The target is a UBC core domain-containing protein from Bilateria.

Target sequence: RVLCHVVVSTFKLVIEFSEEYPNKPPTVRFLSKMFHPNVYADGSICLDILQNRWSPTYDVSSILTSIQSLLDEPNPNSPANSQAAQLYQENKREYEKRVSAIVEQSWNDS

Starting minibinder sequence: DFEIRFMQYYFYLEADRSNGLGFVLTLTEDGRPIHVFRDKSEDVVMREHVRVFRRVVRDWKRRNK

Folding the sequences together gives this model.
Amino acid sequence: RVLCHVVVSTFKLVIEFSEEYPNKPPTVRFLSKMFHPNVYADGSICLDILQNRWSPTYDVSSILTSIQSLLDEPNPNSPANSQAAQLYQENKREYEKRVSAIVEQSWNDS
Amino acid sequence: DFEIRFMQYYFYLEADRSNGLGFVLTLTEDGRPIHVFRDKSEDVVMREHVRVFRRVVRDWKRRNK
């Protein structure tokens, strides 16, 4: 299985499974400061497999893979952070600068 | 760094900084470490995580059915 080593080494993330797992999805929240079109200010994530596209066959590895893919390729149809979504579409250079600053800050918070 | 929570069980997955690349999986039950596993391969640590998580969930459900 391919694992999301960037997510593990870069961000702090909590995944919480309820007693209804695998019948219901877990909740996912970033503890690290994030700047991403599909991540809300409180750290929660807008991702379809955690909502209406959940499958009882998904495990921790598949969830992490989906999160990494979303971080690499934002979904324009689920904007959770409008400033980040706008910059991603209109000024990629500034978007990448903002993302890089946040990543560097997360390293210093250790 | 990941924190995975299921009932009283917390799984911590962290980069192993002591000897370069690698990862450490720590499982606690009510705050007490009951399993620690490390390997230089992320794939190996994640497979161990999946295996232990499945076992913990299955065993918890048998006790609380």

All structures and effects of sequence changes described here are computed predictions, not measurements.

## Round 1: positions 6, 53 and 57

Phe6→Tyr/Phe53→Arg/Val57→Thr scores far below the starting design, which remains the baseline. The variant has no reliable placement on the target, so only the old contacts can guide us. Binder Phe6, on the first strand, rests against target Phe17 and Ser18. On the binder's helix, Phe53 covers target Phe17, Tyr21 and Val60, and Val57 touches the same Tyr21. A charged arginine in this largely hydrophobic patch is a plausible cause, but the three swaps cannot be separated.

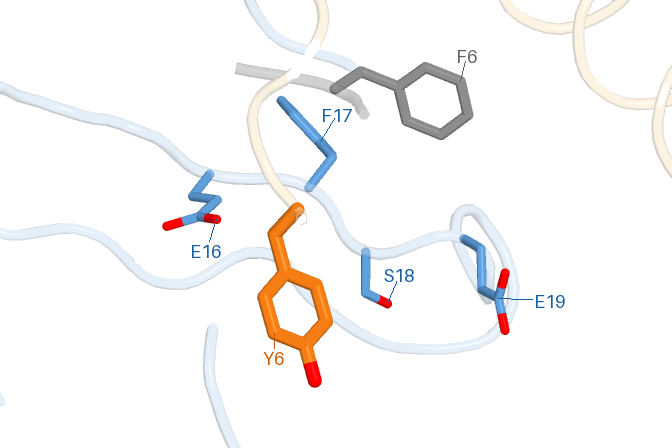
Phe6→Tyr laid onto the baseline pose near target Phe17 and Ser18, with the old side chain gray, the new one orange and target residues blue. Only one of the repeated predictions is pictured each time, with dashes for its possible hydrogen bonds; the description keeps to bonds found in a majority of the models.

## Round 2: positions 1, 3 and 61

Asp1→Trp/Glu3→Tyr/Lys61→Glu is expected to hurt, and it is dropped. Binder Asp1 makes backbone-to-backbone hydrogen bonds with target Val8, Phe11 and Leu13. Tryptophan keeps only the Val8 bond and leans on target Lys12 and Leu31. Binder Tyr3 preserves the glutamate's backbone bonds to target Leu13 and Ile15 and its contact with Val14, although binder Arg5 loses touch with that valine.

On the helix, binder Lys61 bonds to the backbone of target Tyr21, a residue that glutamate only grazes. Frayed strand pairing and the missing lysine bond could both contribute.

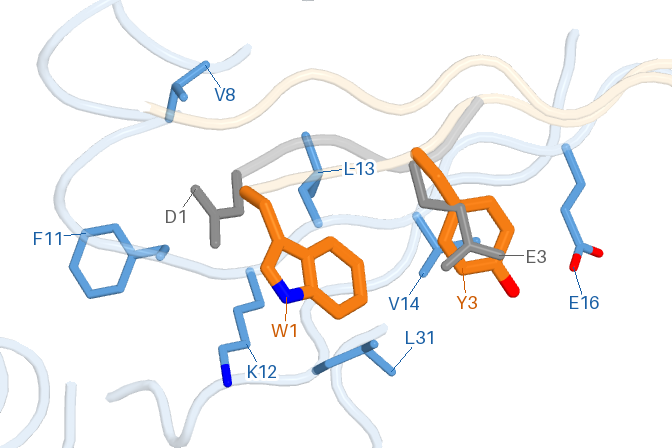
Asp1→Trp/Glu3→Tyr beside target Val8, Phe11, Lys12, Leu13, Val14 and Leu31.

## Round 3: position 5

With Arg5→Val, predicted binding is greatly reduced, and the baseline stands. Binder Arg5 pairs its backbone with target Ile15 and Phe17 while its long side chain lies across target Val14 and Glu16. The variant yields no trustworthy complex. Valine generally suits strands and can make the same backbone bonds, so the loss probably reflects arginine's reach, its positive charge near Glu16, or both.

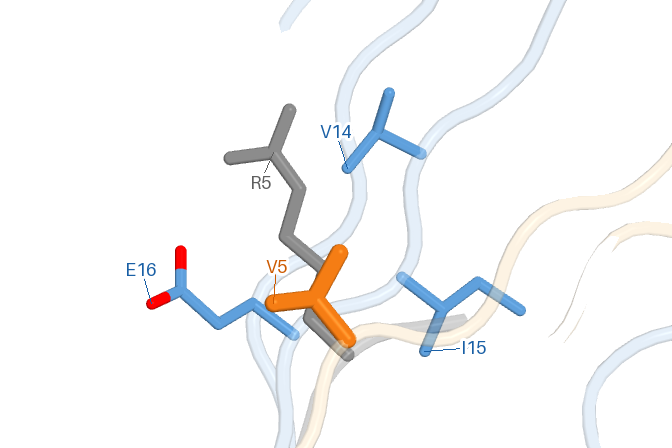
Arg5→Val overlaid on the baseline pose, with target Val14, Ile15 and Glu16.

## Round 4: position 4

Ile4→Val is expected to help, and it becomes the baseline. Binder Val4 sits against target Ile15, Phe17 and Val60, just as isoleucine does. The differences appear in its neighbours: binder Phe2 now reaches target Val60, and binder Arg5 forms a salt bridge with target Glu16. Valine keeps the branched, hydrophobic character with one carbon fewer, which may let the strand settle more comfortably against the target.

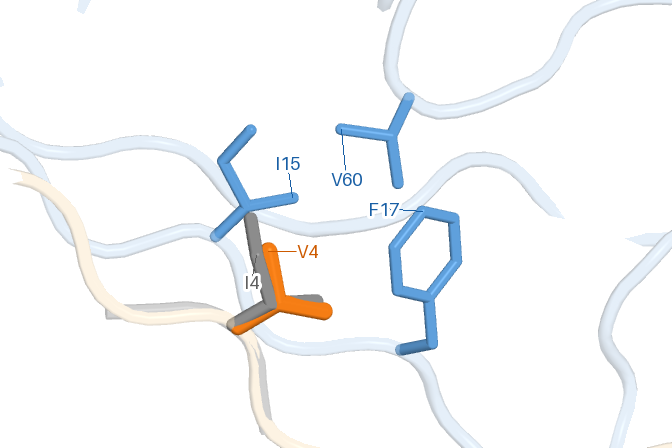
Ile4→Val among target Ile15, Phe17 and Val60.

## Round 5: position 46

Met46→Arg makes the design much less likely to bind, by the model, so methionine stays. In the baseline, this binder helix residue rests on target Leu64. With arginine, no dependable binding arrangement emerges. Both side chains are long and flexible, but arginine ends in a charged group that is costly to shield from water, and a leucine probably offers it nothing in return.

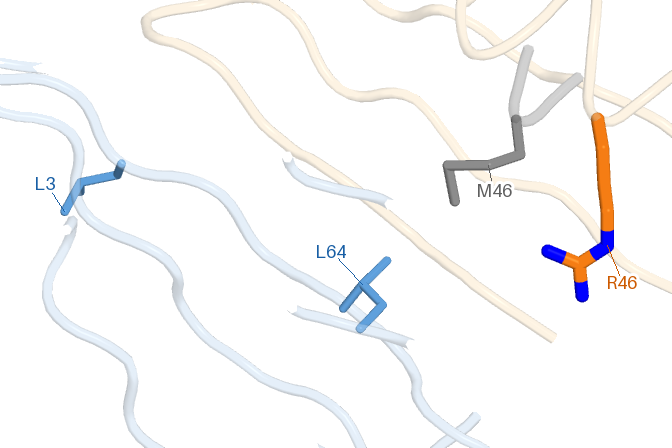
Met46→Arg with target Leu3 and Leu64.

## Round 6: position 46 again

Met46→Ile scores far below the baseline and is set aside. The binder shifts on the target, with Ile46 touching target Ser61 instead of Leu64. Binder Arg5 loses its salt bridge to target Glu16, and binder His49 comes away from target Val60. Hydrophobicity alone therefore seems insufficient here. Taken with the arginine result, this suggests a need for a side chain that is nonpolar and also slender and flexible, whereas isoleucine branches right beside the backbone.

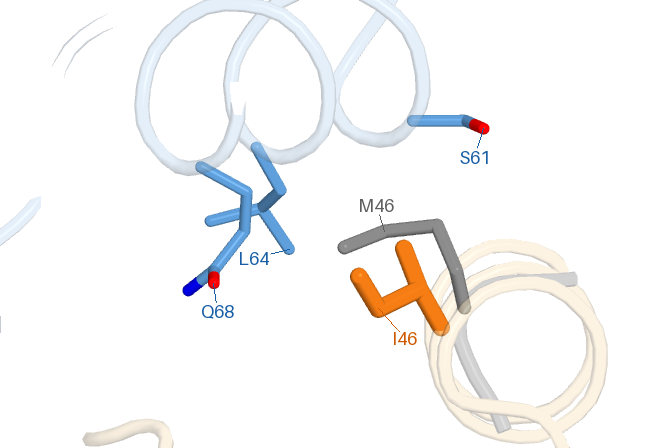
Met46→Ile, with the old binder laid onto the new pose, near target Ser61, Leu64 and Gln68.

## Round 7: position 2

Phe2→Pro is expected to hurt badly and is not kept. Binder Phe2 lies on a hydrophobic surface formed by target Val8, Leu13, Ile15, Val60 and Leu64, and the proline variant cannot be placed with any certainty. Proline would cover less of that surface. It also restricts the backbone and lacks an amide hydrogen, so it may distort the strand between binder residues 1 and 3, which both pair with the target.

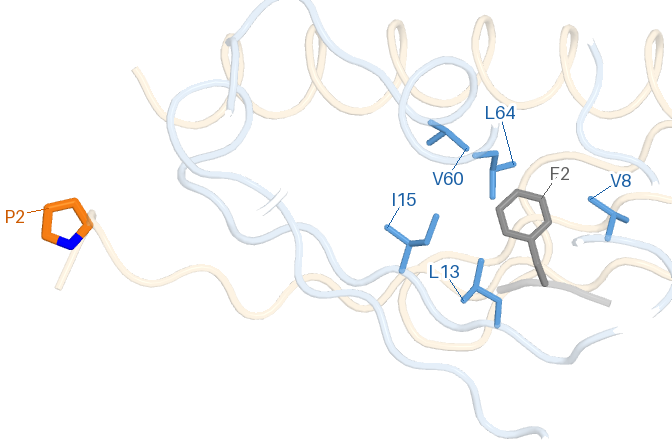
Phe2→Pro superimposed on the baseline pose, with target Val8, Leu13, Ile15, Val60 and Leu64.

## Round 8: position 61

Lys61→Ile sharply reduces predicted binding, and lysine is retained. In the current baseline, binder Lys61 hydrogen bonds to the backbone of target Glu19 and Tyr21, both in a loop. Isoleucine's shorter, nonpolar side chain cannot donate such bonds, and the variant has no convincing docked position. A reasonable inference is that lysine tethers the end of the helix to this loop.

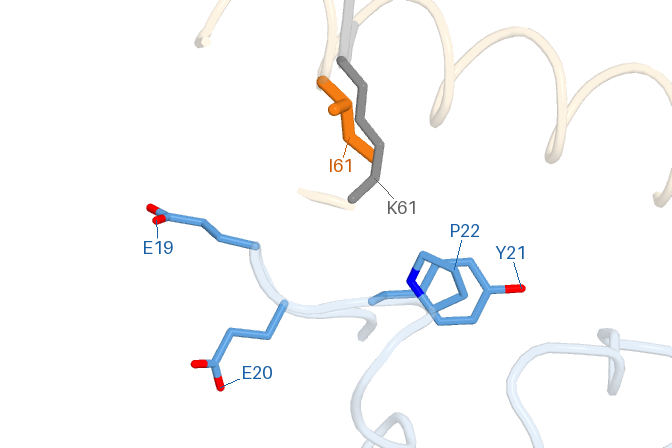
Lys61→Ile beside target Glu19, Glu20, Tyr21 and Pro22.

## Round 9: positions 1, 53 and 61

By the model, Asp1→Glu/Phe53→Ile/Lys61→Asn is far less likely to bind, so the baseline holds. The complex is too uncertain to show new contacts. Glutamate could in principle keep binder Asp1's backbone bonds. Isoleucine, however, removes the ring that meets target Phe17 and Tyr21, and asparagine may be too short to reach the target backbone as lysine does. The helix swaps are thus the likelier culprits, though neither is isolated.

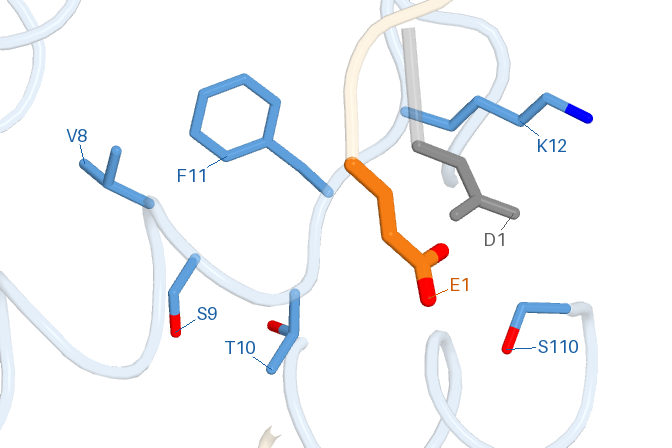
Asp1→Glu with target Val8, Ser9, Thr10, Phe11 and Lys12.

## Round 10: positions 42, 54 and 61

Predicted binding is heavily reduced by Glu42→Tyr/Arg54→His/Lys61→Tyr, and none of these swaps is kept. Along the baseline's helix, Glu42 touches target His5, Arg54 forms a salt bridge with target Asp59, and Lys61 bonds to the target loop. All three charged side chains become rings, and histidine, mostly neutral, is a poor substitute in a salt bridge. Without a credible structure for the variant, the share of each swap is unknown.

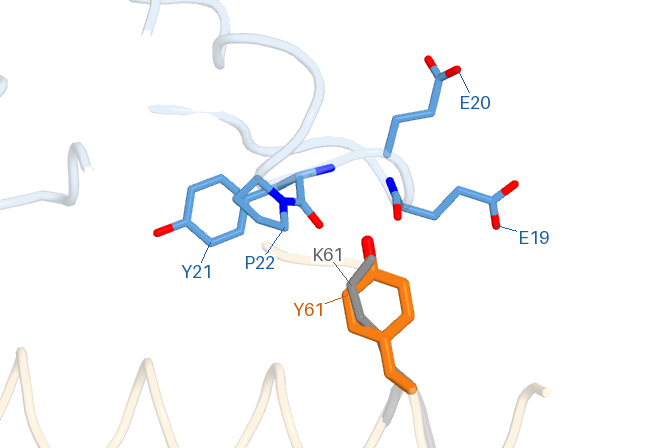
Lys61→Tyr from the combined variant, laid onto the baseline pose near target Glu19 through Pro22.

## Round 11: positions 5, 6 and 47

Arg5→Leu/Phe6→Leu/Arg47→Phe scores far below the baseline and is discarded. No reliable pose is found. Leucine cannot reproduce binder Arg5's salt bridge to target Glu16, and the second leucine removes the ring lying against target Phe17 and Ser18. Binder Arg47 sits near the like charge of target Arg1, so replacing it might relieve repulsion, but any such benefit is hidden. The result fits round 3, where replacing Arg5 alone is costly.

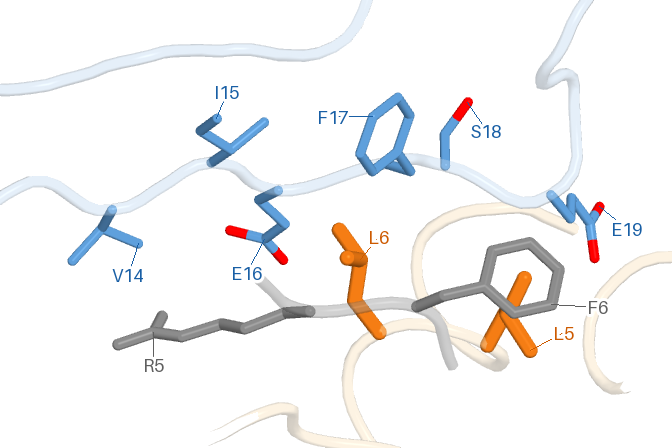
Arg5→Leu/Phe6→Leu overlaid on the baseline pose along target Val14 through Glu19.

## Round 12: position 61 again

Lys61→Tyr on its own is expected to hurt greatly, leaving the baseline in place. Again the binder's placement is uncertain. Tyrosine can donate a hydrogen bond, but its rigid ring may be unable to bring the hydroxyl to the backbone of target Glu19 and Tyr21. This swap is enough to produce a loss like that in round 10, so that round says little about binder positions 42 and 54.

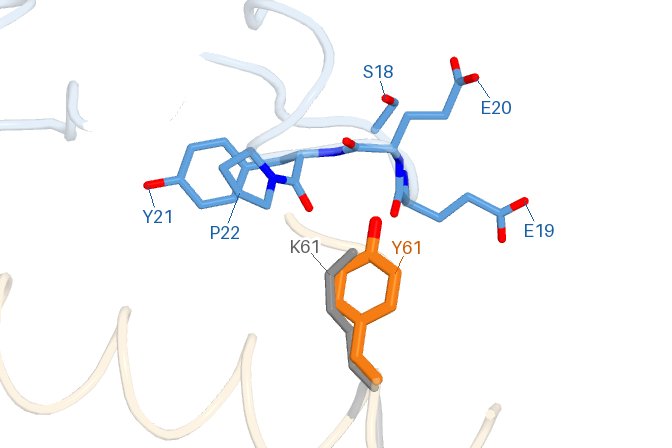
Lys61→Tyr alone, laid onto the baseline pose near target Ser18 through Pro22.

## Round 13: positions 2, 7 and 17

With Phe2→Gln/Met7→Asp/Arg17→Val, the design is much less likely to bind, by the model, and the swaps are dropped. There is no well-defined complex to inspect. Glutamine would put a polar amide on the hydrophobic surface around target Leu13 and Leu64. Binder Met7 touches target Glu19, where aspartate would bring like charges together. Binder Arg17 has no consistent target contact, so suspicion falls mainly on the other two swaps.

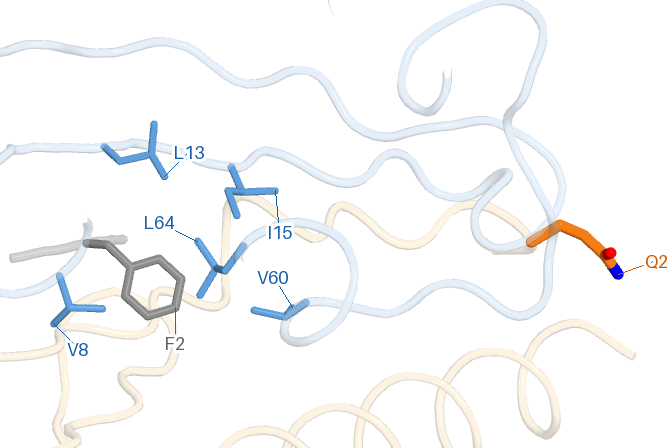
Phe2→Gln superimposed on the baseline pose among target Val8, Leu13, Ile15, Val60 and Leu64.

## Round 14: position 2 again

Phe2→Ile improves predicted binding and joins Val4 in the baseline. Binder Ile2 touches target Val8 and Leu64, giving up the ring's contacts with target Leu13, Ile15 and Val60. Meanwhile, binder Glu42 gains a hydrogen bond to the backbone of target Cys4. The smaller footprint does not itself explain the gain. Unlike proline or glutamine, isoleucine combines hydrophobicity with a strong preference for strands, and its compactness may let nearby parts of the binder fit better.

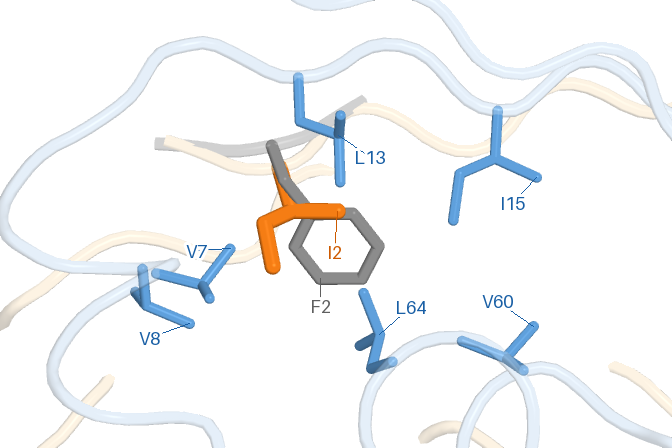
Phe2→Ile with target Val8, Leu13, Ile15, Val60 and Leu64.

## Round 15: positions 1, 57 and 65

Asp1→Met/Val57→Trp/Lys65→Gln scores above the baseline, and all three swaps are carried forward. Binder Met1 keeps the backbone bonds to target Val8, Phe11 and Leu13 and adds contact with target Lys12. Where valine only touches target Tyr21, binder Trp57 also bonds to its backbone and extends onto target Pro22, as suits a broad ring carrying a hydrogen bond donor. Binder residue 65 makes no lasting contact in either form.

Elsewhere, binder Ile2, Glu3 and Ala15 gain contacts with target Leu13, Val14 and Ser9, respectively. In exchange, binder Glu42 leaves target His5, binder Arg54 loses its salt bridge to target Asp59, and binder Lys61 releases the backbone of target Tyr21. The added packing plausibly outweighs these losses, but no single swap can take the credit.

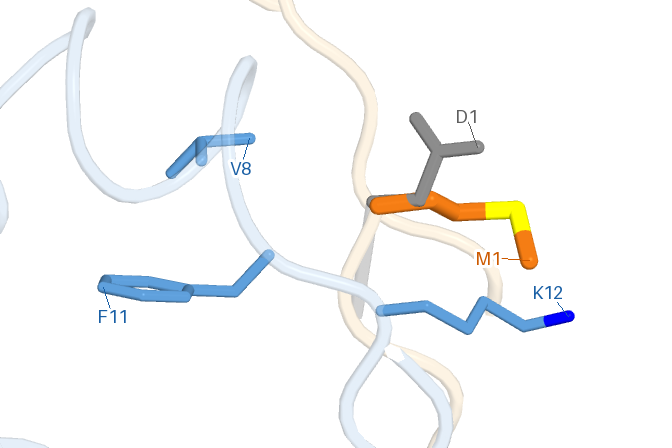
Asp1→Met beside target Val8, Phe11 and Lys12.

## Round 16: positions 3, 14 and 60

Glu3→Leu/Glu14→Asp/Trp60→Phe leaves predicted binding essentially unchanged, and the baseline is kept. Binder Leu3 retains the backbone bonds to target Leu13 and Ile15 and the contact with Val14, suggesting that the backbone does most of the work here. Binder residue 14 only brushes target Val8 either way, while Phe60 scarcely reaches target Glu19, on which tryptophan rests. Binder Met1 also loses contact with target Lys12, and binder Arg5 stops packing against target Val14 and Glu16. These losses are apparently minor or offset.

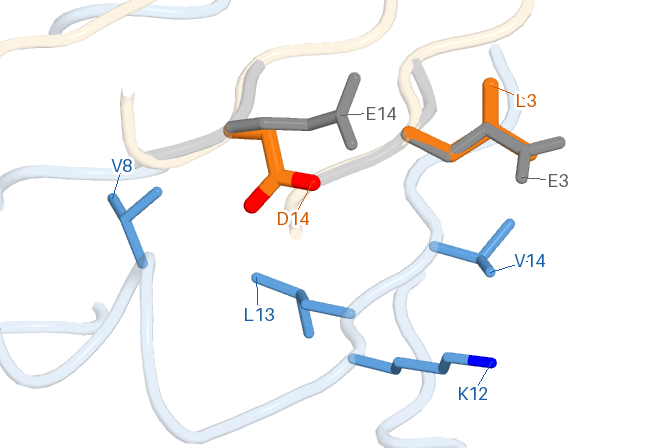
Glu3→Leu/Glu14→Asp with target Val8, Lys12, Leu13 and Val14.

## Round 17: position 53

Phe53→Tyr is expected to hurt severely, so phenylalanine stays. Binder Phe53 nestles against target Phe17 and Tyr21, and adding just a hydroxyl leaves no dependable pose. That group may find too little room, or be buried without a hydrogen bond partner. The losses with arginine and isoleucine here are consistent with a selective site, though both come with other swaps.

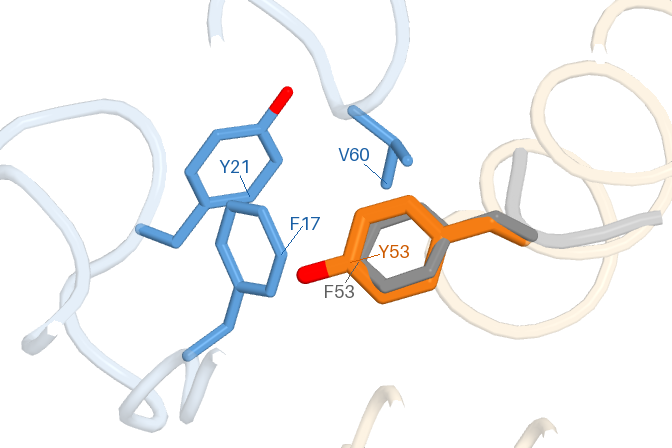
Phe53→Tyr laid onto the baseline pose, with target Phe17, Tyr21 and Val60.

The best design overall comes from round 15. It carries Asp1→Met/Phe2→Ile/Ile4→Val/Val57→Trp/Lys65→Gln, scores far above the start and has a confidently predicted interface.

Final sequence: MIEVRFMQYYFYLEADRSNGLGFVLTLTEDGRPIHVFRDKSEDVVMREHVRVFRRVWRDWKRRNQ

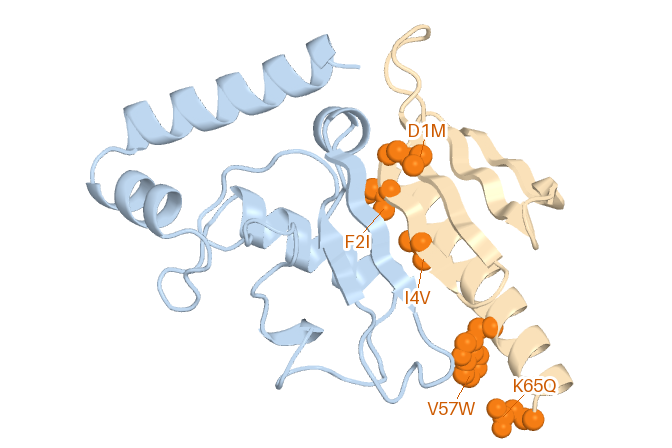
The whole final complex, with the target pale blue, the binder pale orange and side chains that differ from the start as orange spheres.

Against this target, the predictions favor a binder whose first strand pairs, through positions 1, 3 and 5, with the backbone of target Val8, Phe11, Leu13, Ile15 and Phe17. Compact, branched hydrophobic residues do best in between: binder Ile2 toward target Leu13 and Leu64, and binder Val4 toward target Ile15, Phe17 and Val60. Binder position 5 favors arginine beside target Glu16, whereas position 3 appears more tolerant.

On the binder's helix, the predictions favor flexible Met46 against target Leu64, Phe53 against target Phe17 and Tyr21, and Lys61 bonding to the target backbone at Glu19. Binder Trp57 and Met1 add packing, although their support comes only from a combined swap. The changes to avoid in the binder are proline at 2, valine at 5, arginine or isoleucine at 46, a ring hydroxyl at 53, and hydrophobic or aromatic replacements for the lysine at 61.